Editing an antibody Fv against a DUF465 domain-containing protein

The target is a DUF465 domain-containing protein from Rhodobacterales: MLTLDATSGKSTKPVKSSENMTKNDVLRVKLEVLKREHRDLDDAIAALQEKPAPDPLTVRRLKKQKLSLKDRISVLEDQLTPDIIA

The starting Fv, numbered sequentially along each chain, is: VH: QVQLVESGGGVVRPGRSLRLSCAASGFTFSNFDMNWVRQAPGKGLEWVAYINLDGSEKYYRDSVKGRFTISRDDSKNTLYLQMNSLRTEDTAVYYCARDPLVKRDGKLEESDGGVWGLGTTVTVSS VL: DIVMTQSPLSLSVTPGEPASISCRSSQSVEEAPGLDYLDWYLQKPGHSPQLLIYLEFIRASGVPDRFSGSGSGTEYTLKISRVEAEDVGVYYCMQTLESPRTFGQGTKLEIK

Structure prediction before any mutation:
């Protein structure tokens, strides 16, 4: 498996973390991490809401972060759609 | 224990050669891309060279291209940097660095992180 | 070559307070949306560098969650939510998108 850019004339142009890494392989690694972070943030929010008098500004901030993760997950999933939806 | 240990540094005159070695232990060396990075006294980090996991691709910074050769011997778990035609501006601590992603069973995965050695010192002076 | 420019070059932080370090690249290190080839390193005094963050936001194993990375395109940020004494050292960003891989000039973090 070669290069990240099929239109490039030279293999020396980009230097990635691994020569055998495709764009899709890297996207899958990032996606797995993002989904794990989203689940962990879900758990953190739930734990905070069980506390006596939870700080509503902190909960709101974390919920905004969770929404941001969900948007990032969607961006990566959209790039994998032709190869993954079978 | 995951470990990288560099050796082969020393004091040499300009125009001479040195060969650096980096012994890897505690992980499957053949699954990782590797780098050499250097740091001149009192200066920042400077990437020197890269080799992929099967040795089929090698890249160098322009200032060492044609003089330095990166190589690996997976049977010995060792990374090398052959340094020819050394110049005073090559004076630095040289670090061996493992990339943070690993290839296992044809699949790209997170590893336990990038790993760096302790460095070996190269001094080029007249 | 992609030039990486860090700011500030030096900062002094009261323990327990947040810190933020910026890294700007001369051209995009984002190959595709959400695919940013940007790493962060810490070099503690007298030690070799250690990886903190790779691929823009992924924490290396053993790195505390008070470290986080973010950014896109040409603008990237490392944040430390609560600085501790062990965080002292020089922070470097590095792009891994293309050859040569290039570091920023470093940001020295000190405790006030």
């Amino acid at each position: 498996m070669l290069t990240l850019d099929a239109t490039s004339g030279k293999s020396t142009k980009p230097v990635k973390s691994s020569e055998n890494m495709t764009k899709n392989d890297v996207l899958r690694v990032k996606l797995e991490v993002l989904k794990r972070e989203h689940r962990d943030l879900d758990d953190a929010i739930a734990a905070l809401q069980e506390k006596p008098a939870p700080d509503p500004l902190t909960v709101r901030r974390l919920k905004k972060q969770k929404l941001s993760l969900k948007d990032r997950i969607s961006v990566l999933e959209d790039q994998l759609t032709p190869d993954i939806i079978a | 224990q995951v470990q990288l240990v560099e050796s082969g540094g020393g004091v040499v005159r300009p125009g001479r050669s040195l060969r650096l070695s980096c012994a890897a232990s505690g992980f499957t060396f053949s699954n990782f891309d590797m780098n050499w990075v250097r740091q001149a006294p009192g200066k920042g980090l400077e990437w020197v060279a890269y080799i992929n996991l099967d040795g089929s691709e090698k890249y160098y910074r322009d200032s060492v291209k044609g003089r330095f050769t990166i190589s690996r011997d997976d049977s010995k778990n060792t990374l090398y940097l052959q340094m020819n035609s050394l110049r005073t501006e090559d004076t630095a601590v040289y670090y061996c660095a493992r990339d943070p992603l690993v290839k296992r069973d044809g699949k790209l995965e997170e590893s336990d992180g990038g790993v760096w050695g302790l460095g070996t010192t190269v001094t080029v002076s007249s | 070559d992609i030039v990486m420019t860090q700011s500030p070059l030096s900062l002094s932080v009261t323990p327990g307070e947040p810190a933020s370090i910026s890294c700007r690249s001369s051209q995009s290190v984002e190959e595709a949306p959400g695919l940013d080839y940007l790493d962060w390193y810490l070099q503690k005094p007298g030690h070799s560098p250690q990886l903190l963050i790779y691929l823009e936001f992924i924490r290396a194993s053993g790195v505390p969650d008070r470290f986080s990375g973010s950014g896109s395109g040409t603008e990237y940020t490392l944040k430390i939510s609560r600085v501790e004494a062990e965080d002292v050292g020089v922070y470097y960003c590095m792009q891994t998108l293309e050859s040569p891989r290039t570091f920023g000039q470093g940001t020295k973090l000190e405790i006030k």

Every structure and binding outcome here is a computed prediction, not a measurement.

Problem: What's the verdict on light-chain Leu35 to Gln, Phe57 to Met and Ser99 to His?

Solution: Unfavourable, with weaker predicted binding. In the parent sequence, meaning the best design so far, Leu35 rests against target Lys23, Val26 and Leu27, Phe57 against target Lys30, Val33 and Leu34, and Ser99 against target Val15. Polar glutamine may suit the first patch poorly, but this candidate cannot be placed reliably on the target, and no edit can be singled out.

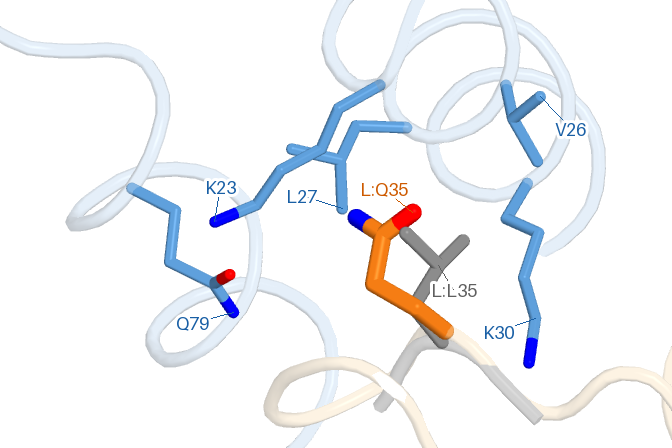
Light-chain Leu35 to Gln, overlaid on the parent pose near target Lys23, Val26 and Leu27, with the old side chain gray, the new one orange and target residues blue. Throughout, dashed lines are the polar contacts of just the one model drawn; only those that persist from model to model count as bonds in the text.

Problem: Heavy-chain Ser56 to Lys, with light-chain Leu55 to Asp and Leu97 to Tyr: good idea or bad idea for binding?

Solution: Bad idea; predicted binding drops sharply. Ser56 and Leu97 only graze the target, whereas Leu55 lies against target Val26 and makes a backbone hydrogen bond to target Lys30. No dependable pose emerges, though placing a charge against valine is a plausible cost.

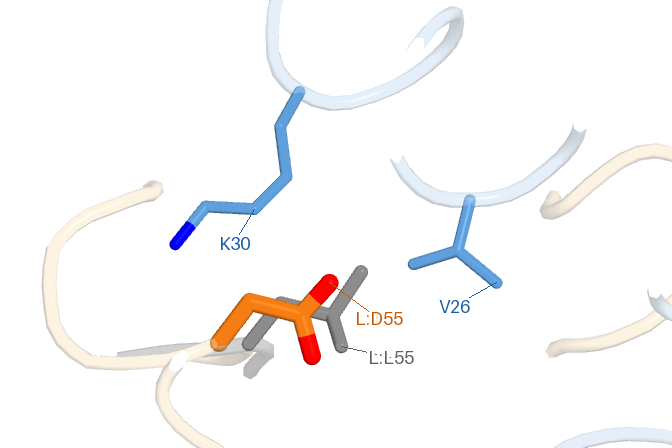
Light-chain Leu55 to Asp, overlaid on the parent pose beside target Val26 and Lys30.

Problem: Is heavy-chain Glu110 to Arg tolerated without loss of affinity?

Solution: Yes, and predicted affinity even improves. This CDR-H3 glutamate touches target Val33 and forms a salt bridge with target Arg36. Arginine covers both Val29 and Val33 of the target helix and pairs with its Glu32, which apparently outweighs having a like charge near Arg36. The edit joins the parent sequence.

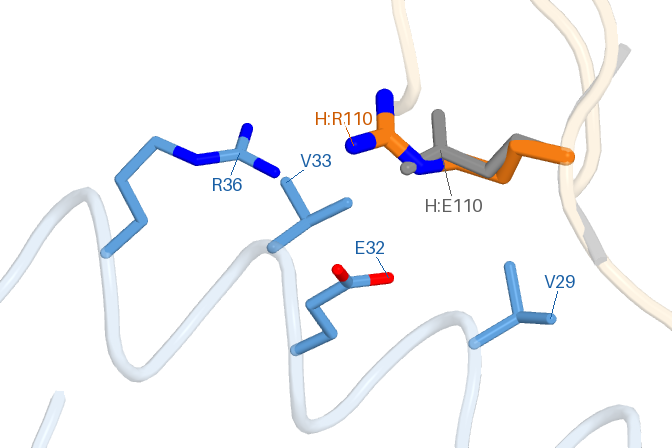
Heavy-chain Glu110 to Arg, with target Val29, Glu32, Val33 and Arg36.

Problem: Give me a call on heavy-chain Asp33 to Asn: keep, cut, or indifferent?

Solution: Keep; modelled binding improves. In CDR-H1, the aspartate brushes target Ser17 and the asparagine brushes target Met21, which explains little. Elsewhere, heavy-chain Leu108 gains contact with target Val26, and light-chain Glu31 with target Lys16 and Lys23, so removing the charge may help indirectly. Asn33 is carried forward.

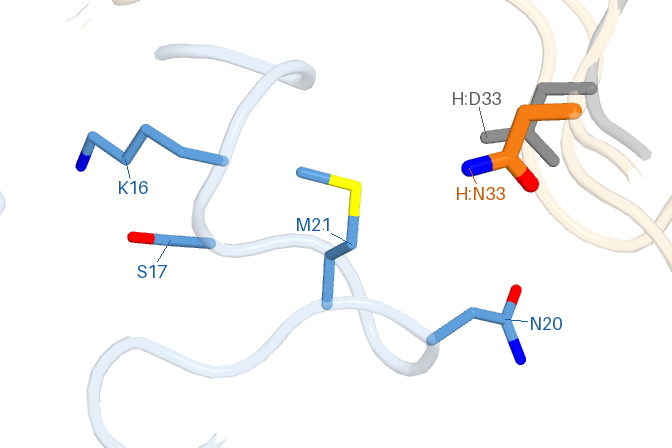
Heavy-chain Asp33 to Asn, near target Ser17 and Met21.

Problem: Which direction does binding move with heavy-chain Glu57 to Ile and Tyr59 to Leu, plus light-chain Phe57 to Val?

Solution: Steeply downward, in the prediction. Heavy-chain Glu57 touches target Ser18 and sits near the like charge of target Glu19, while Tyr59 hardly reaches target Pro14. Valine may be too short to replace light-chain Phe57 across target Lys30, Val33 and Leu34, but the new complex is too uncertain to confirm that.

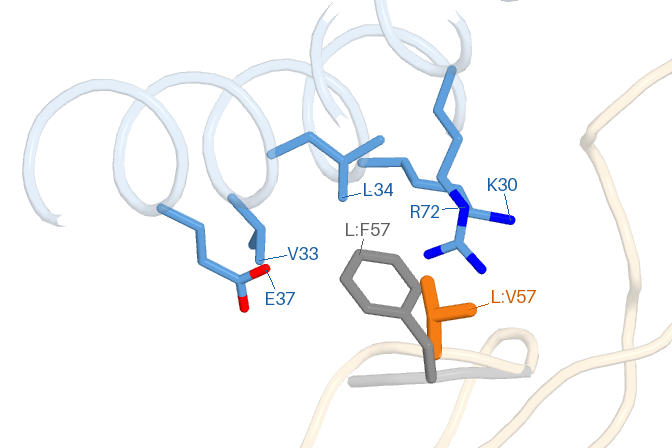
Light-chain Phe57 to Val, with target Lys30, Val33 and Leu34.

Problem: Is the candidate with light-chain Leu35 to Phe expected to keep, gain or lose binding?

Solution: It is expected to lose a great deal. This CDR-L1 leucine fits against target Val26 and Leu27, and with phenylalanine the Fv finds no convincing placement. Because the edit stands alone, it shows that hydrophobicity is not enough here; the larger, rigid ring probably has the wrong shape.

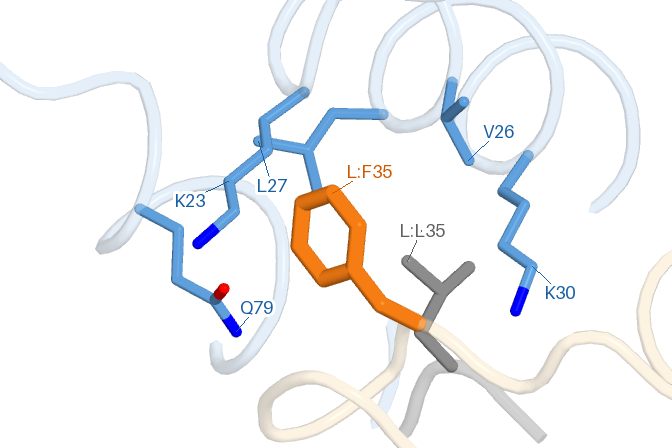
Light-chain Leu35 to Phe, with target Lys23, Val26 and Leu27.

Problem: What's the verdict on heavy-chain Lys103 to Tyr, with light-chain Gly34 to Tyr and Leu35 to Tyr?

Solution: Unfavourable, with much weaker predicted binding. Lys103 pairs with target Asp25 and hydrogen-bonds to the backbone of target Asn20. The Gly34 backbone bonds to target Lys30, next to Leu35 on target Val26 and Leu27. Tyrosine cannot supply the salt bridge, and two adjacent rings may crowd CDR-L1, although no reliable pose shows it.

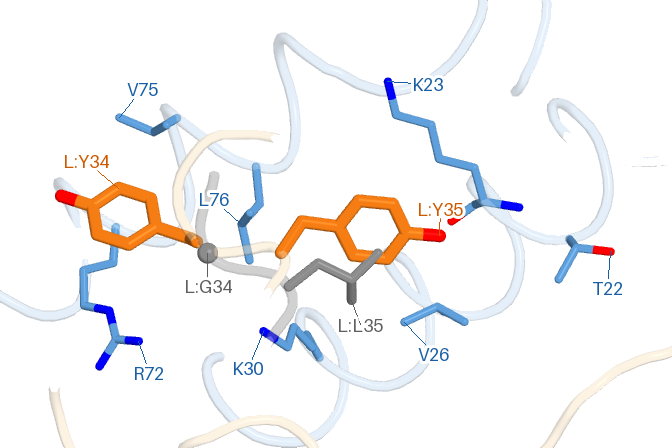
Light-chain Gly34 to Tyr and Leu35 to Tyr, near target Lys23, Val26 and Lys30.

Problem: Heavy-chain Glu57 to Gln and Val102 to Gln, with light-chain Phe57 to Met: good idea or bad idea?

Solution: Good idea; predicted affinity rises. Heavy-chain Gln57 lies against target Glu19 without the former charge repulsion. Flexible light-chain Met57 preserves the ring's contacts with target Lys30, Val33 and Leu34. Heavy-chain position 102 has no stable contact before or after, and light-chain Arg101 loses target Val15. Charge relief is a reasonable explanation, but it is not tested alone. All three edits enter the parent sequence.

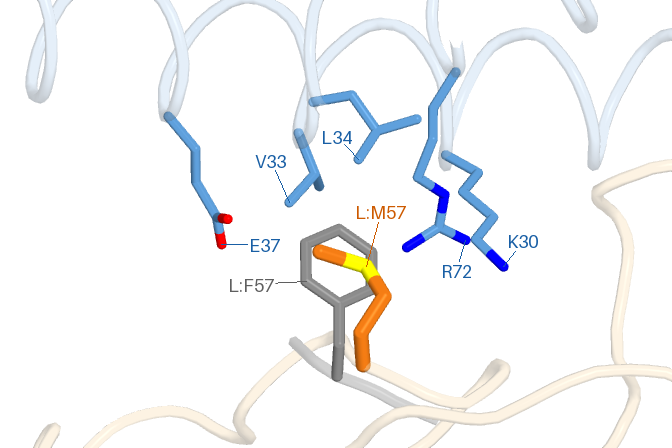
Light-chain Phe57 to Met, with target Lys30, Val33 and Leu34.

Problem: Are light-chain Glu56 to His, Ile58 to Tyr and Glu98 to Arg tolerated without loss of affinity?

Solution: No, much of the predicted affinity is lost. Glu56 forms salt bridges with target Lys30 and Arg72, Glu98 forms one with target Lys13, and Ile58 touches target Val33. The new contacts cannot be trusted, but removing two acids that face basic residues, and making one of them positive, probably spoils the charge match.

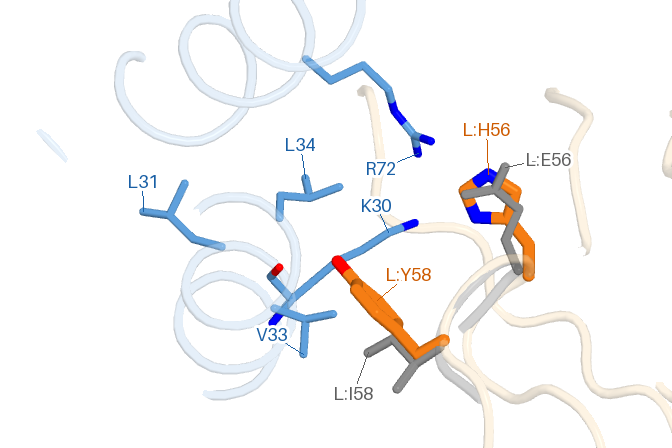
Light-chain Glu56 to His and Ile58 to Tyr, overlaid on the parent pose near target Lys30, Val33 and Arg72.

Problem: Give me a call on light-chain Leu35 to Asp, Tyr37 to Gly and Glu98 to Asp: keep, cut, or indifferent?

Solution: Cut; computed binding worsens greatly. Asp35 pairs with target Lys16 and still touches Val26, but gives up Leu27. Gly37 loses the tyrosine's packing against target Lys16 and Val26, and Asp98 loses the bridge to target Lys13. The Fv shifts, taking heavy-chain Leu53 and Asp54 off target Asn20. New salt bridges form elsewhere, to target Glu32 and Glu37, yet they seem unable to repay the lost packing.

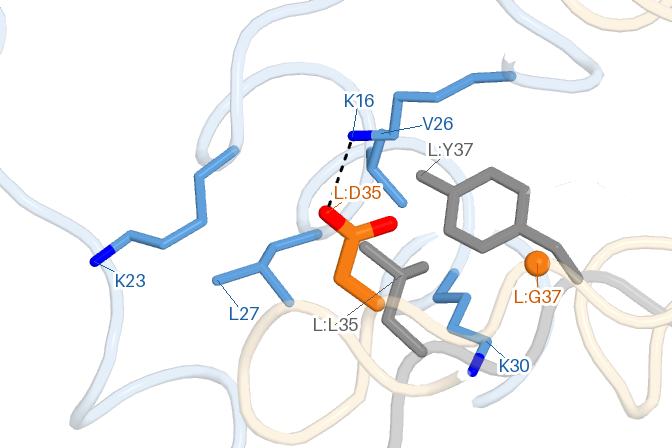
Light-chain Leu35 to Asp and Tyr37 to Gly, with target Lys16, Val26 and Leu27.

Problem: Which direction does binding move with light-chain Tyr37 to Val, Leu55 to Phe and Ser99 to Arg?

Solution: Far downward, as modelled. Val37 touches target Ser17 in place of Lys16 and Val26. Phe55 retains the leucine's contacts, and Arg99 trades target Pro14 for a salt bridge with target Glu19. The pose moves, breaking links that include heavy-chain Asp54 to target Asn20 and light-chain Asp36 to target Lys30. Losing the tyrosine ring may contribute to this rearrangement.

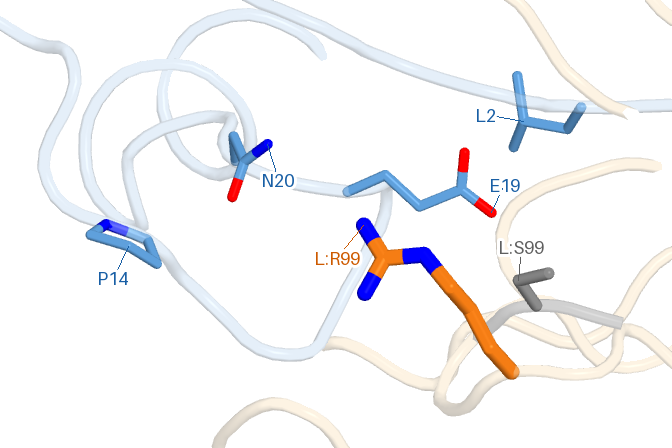
Light-chain Ser99 to Arg, with target Pro14 and Glu19.

Problem: Should we expect the candidate with light-chain Glu98 to Asp to keep, gain or lose binding?

Solution: It is predicted to keep about the same binding. The shorter acid in CDR-L3 loses its packing and salt bridge with target Lys13 and only skims target Pro14 and Val15. Heavy-chain Tyr59 gains target Val15, while heavy-chain Arg110 loses target Val29. The Lys13 bridge thus looks dispensable, which points to light-chain positions 35 and 37 in the earlier candidate containing Asp98. The parent sequence retains Glu98.

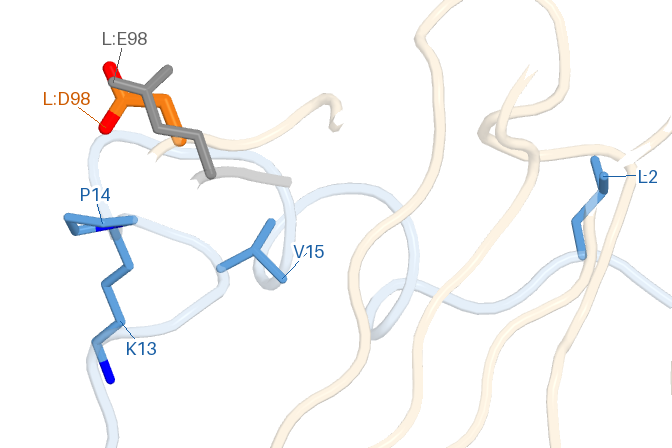
Light-chain Glu98 to Asp, with target Lys13, Pro14 and Val15.

Problem: What's the verdict on heavy-chain Gln57 to Arg, with light-chain Tyr37 to Ile and Met57 to Asn?

Solution: Unfavourable, with far weaker modelled binding. The arginine touches target Ser18 instead of Glu19. Ile37 loses target Lys16 and scarcely reaches Val26. The asparagine hydrogen-bonds to target Arg72 but abandons methionine's packing against target Lys30, Val33 and Leu34, and light-chain Asp36 loses its bridge to Lys30. One hydrogen bond is probably a poor exchange for two packed surfaces.

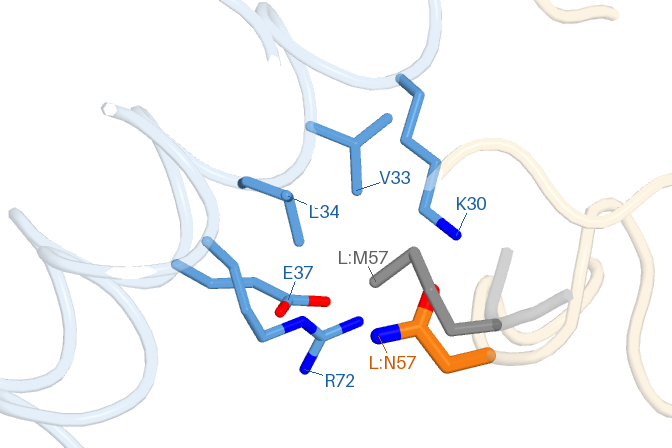
Light-chain Met57 to Asn, with target Lys30, Val33, Leu34 and Arg72.

Problem: Light-chain Leu55 to Met, Leu97 to Glu and Ser99 to Val: good idea or bad idea for binding?

Solution: Bad idea; predicted binding falls a long way. The local contacts do not explain it: Met55 keeps target Val26 and Lys30, Glu97 gains a salt bridge with target Lys16, and Val99 moves from target Pro14 to Val15. The cost may lie in the shifted pose, where, despite some new packing, heavy-chain Asp54 and Lys103 lose their hydrogen bonds to target Asn20 and heavy-chain Leu108 leaves target Val26.

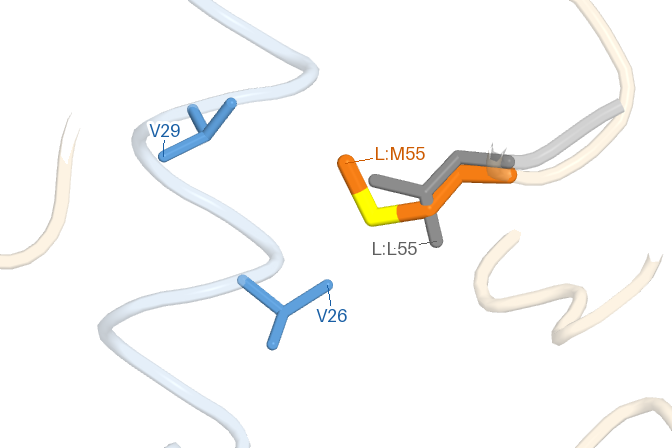
Light-chain Leu55 to Met, with target Val26 and Val29.

Problem: Is heavy-chain Arg110 to Pro tolerated without loss of affinity?

Solution: Yes, with predicted affinity essentially unchanged. In the current parent sequence, Arg110 covers target Val29 and Val33 but no longer pairs with target Glu32. Proline covers the same valines without a positive charge near target Arg36, although light-chain Asp36 loses its bridge to target Lys30. Packing may therefore matter more than positive charge at this position. Arg110 stays.

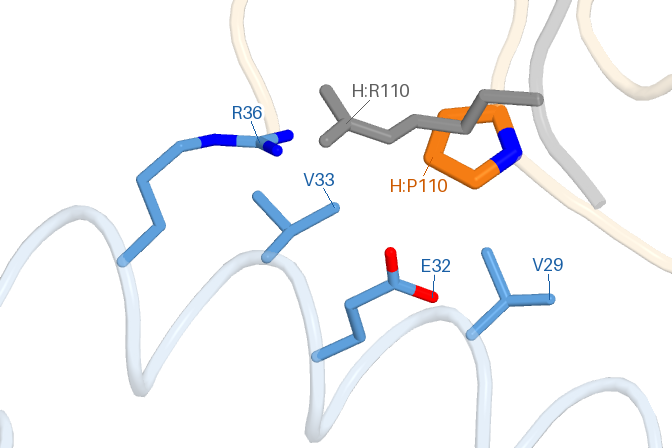
Heavy-chain Arg110 to Pro, with target Val29, Val33 and Arg36.

Problem: Give me a call on heavy-chain Asn33 to Ile and Leu101 to Val, with light-chain Leu35 to Trp: keep, cut, or indifferent?

Solution: Cut; predicted binding is much worse. Both heavy-chain residues have only glancing contact with target Met21, and Leu101 also with target Val29, whereas Leu35 sits against target Val26 and Leu27. The candidate has no trustworthy pose. Given the result with phenylalanine alone, the still bulkier tryptophan is the likeliest cause.

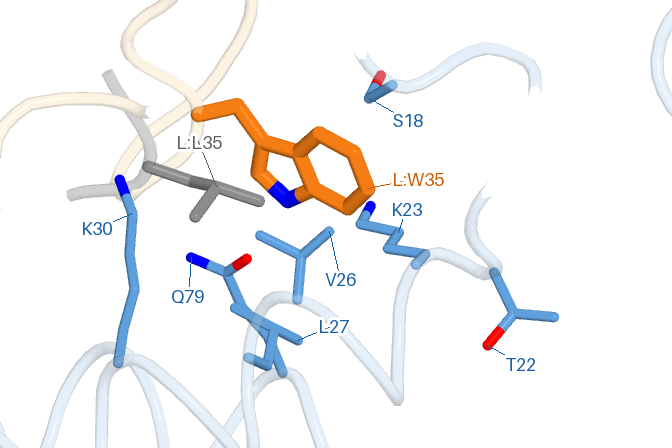
Light-chain Leu35 to Trp, with target Lys23, Val26 and Leu27.

Problem: Which direction does binding move with heavy-chain Asn33 to Asp and Leu53 to Ile, plus light-chain Tyr37 to Ile?

Solution: Sharply downward, by prediction. None of the new residues holds a steady contact, so Leu53's packing against target Asn20 and Tyr37's against target Lys16 and Val26 disappear. The Fv repositions, and heavy-chain Asp54 and light-chain Asp36 lose their bonds to target Asn20 and Lys30, respectively. Asp33 also reverses an earlier gain, so the cost may be shared.

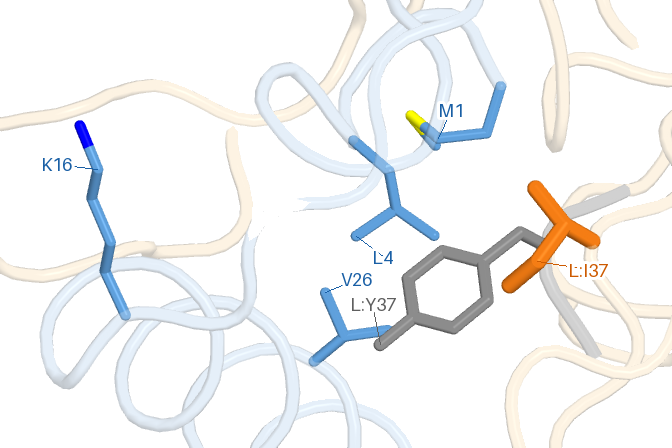
Light-chain Tyr37 to Ile, with target Lys16 and Val26.

The best design overall carries heavy-chain Asp33 to Asn, Glu57 to Gln, Val102 to Gln and Glu110 to Arg, with light-chain Phe57 to Met. It is predicted to bind far better than the starting Fv, and its interface is modelled with moderate confidence.

Its sequence is: VH: QVQLVESGGGVVRPGRSLRLSCAASGFTFSNFNMNWVRQAPGKGLEWVAYINLDGSQKYYRDSVKGRFTISRDDSKNTLYLQMNSLRTEDTAVYYCARDPLQKRDGKLERSDGGVWGLGTTVTVSS VL: DIVMTQSPLSLSVTPGEPASISCRSSQSVEEAPGLDYLDWYLQKPGHSPQLLIYLEMIRASGVPDRFSGSGSGTEYTLKISRVEAEDVGVYYCMQTLESPRTFGQGTKLEIK

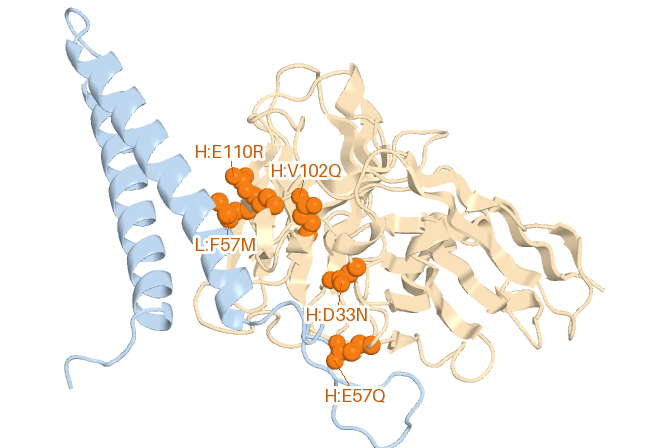
The final complex, with the target pale blue, the binder pale orange and side chains that differ from the start as orange spheres.

The predictions favour a binder that covers the target helix from Val26 to Leu34 with well-fitted, largely nonpolar side chains. On the light chain, that means leucine at 35 and 55, tyrosine at 37, methionine or phenylalanine at 57, and isoleucine at 58. On the heavy chain, it means Leu108 and a residue at 110, arginine or proline, that reaches both target Val29 and Val33.

Around that core, the favoured models place light-chain Glu56 against target Lys30 and Arg72, and hold target Asn20 with heavy-chain Asn52, Leu53, Asp54 and Lys103. They prefer a neutral amide to an acid at heavy-chain 33, and possibly at heavy-chain 57 beside target Glu19. The salt bridges from light-chain Asp36 and Glu98 can each disappear without a clear predicted cost.

The predictions argue against an aromatic ring at light-chain 35. Less directly, because the edits come in groups, they also argue against shrinking light-chain Tyr37, putting a short side chain at light-chain 57, or replacing light-chain Leu55 or Glu56. They do not favour a new salt bridge when it comes with a shifted pose and the loss of established contacts.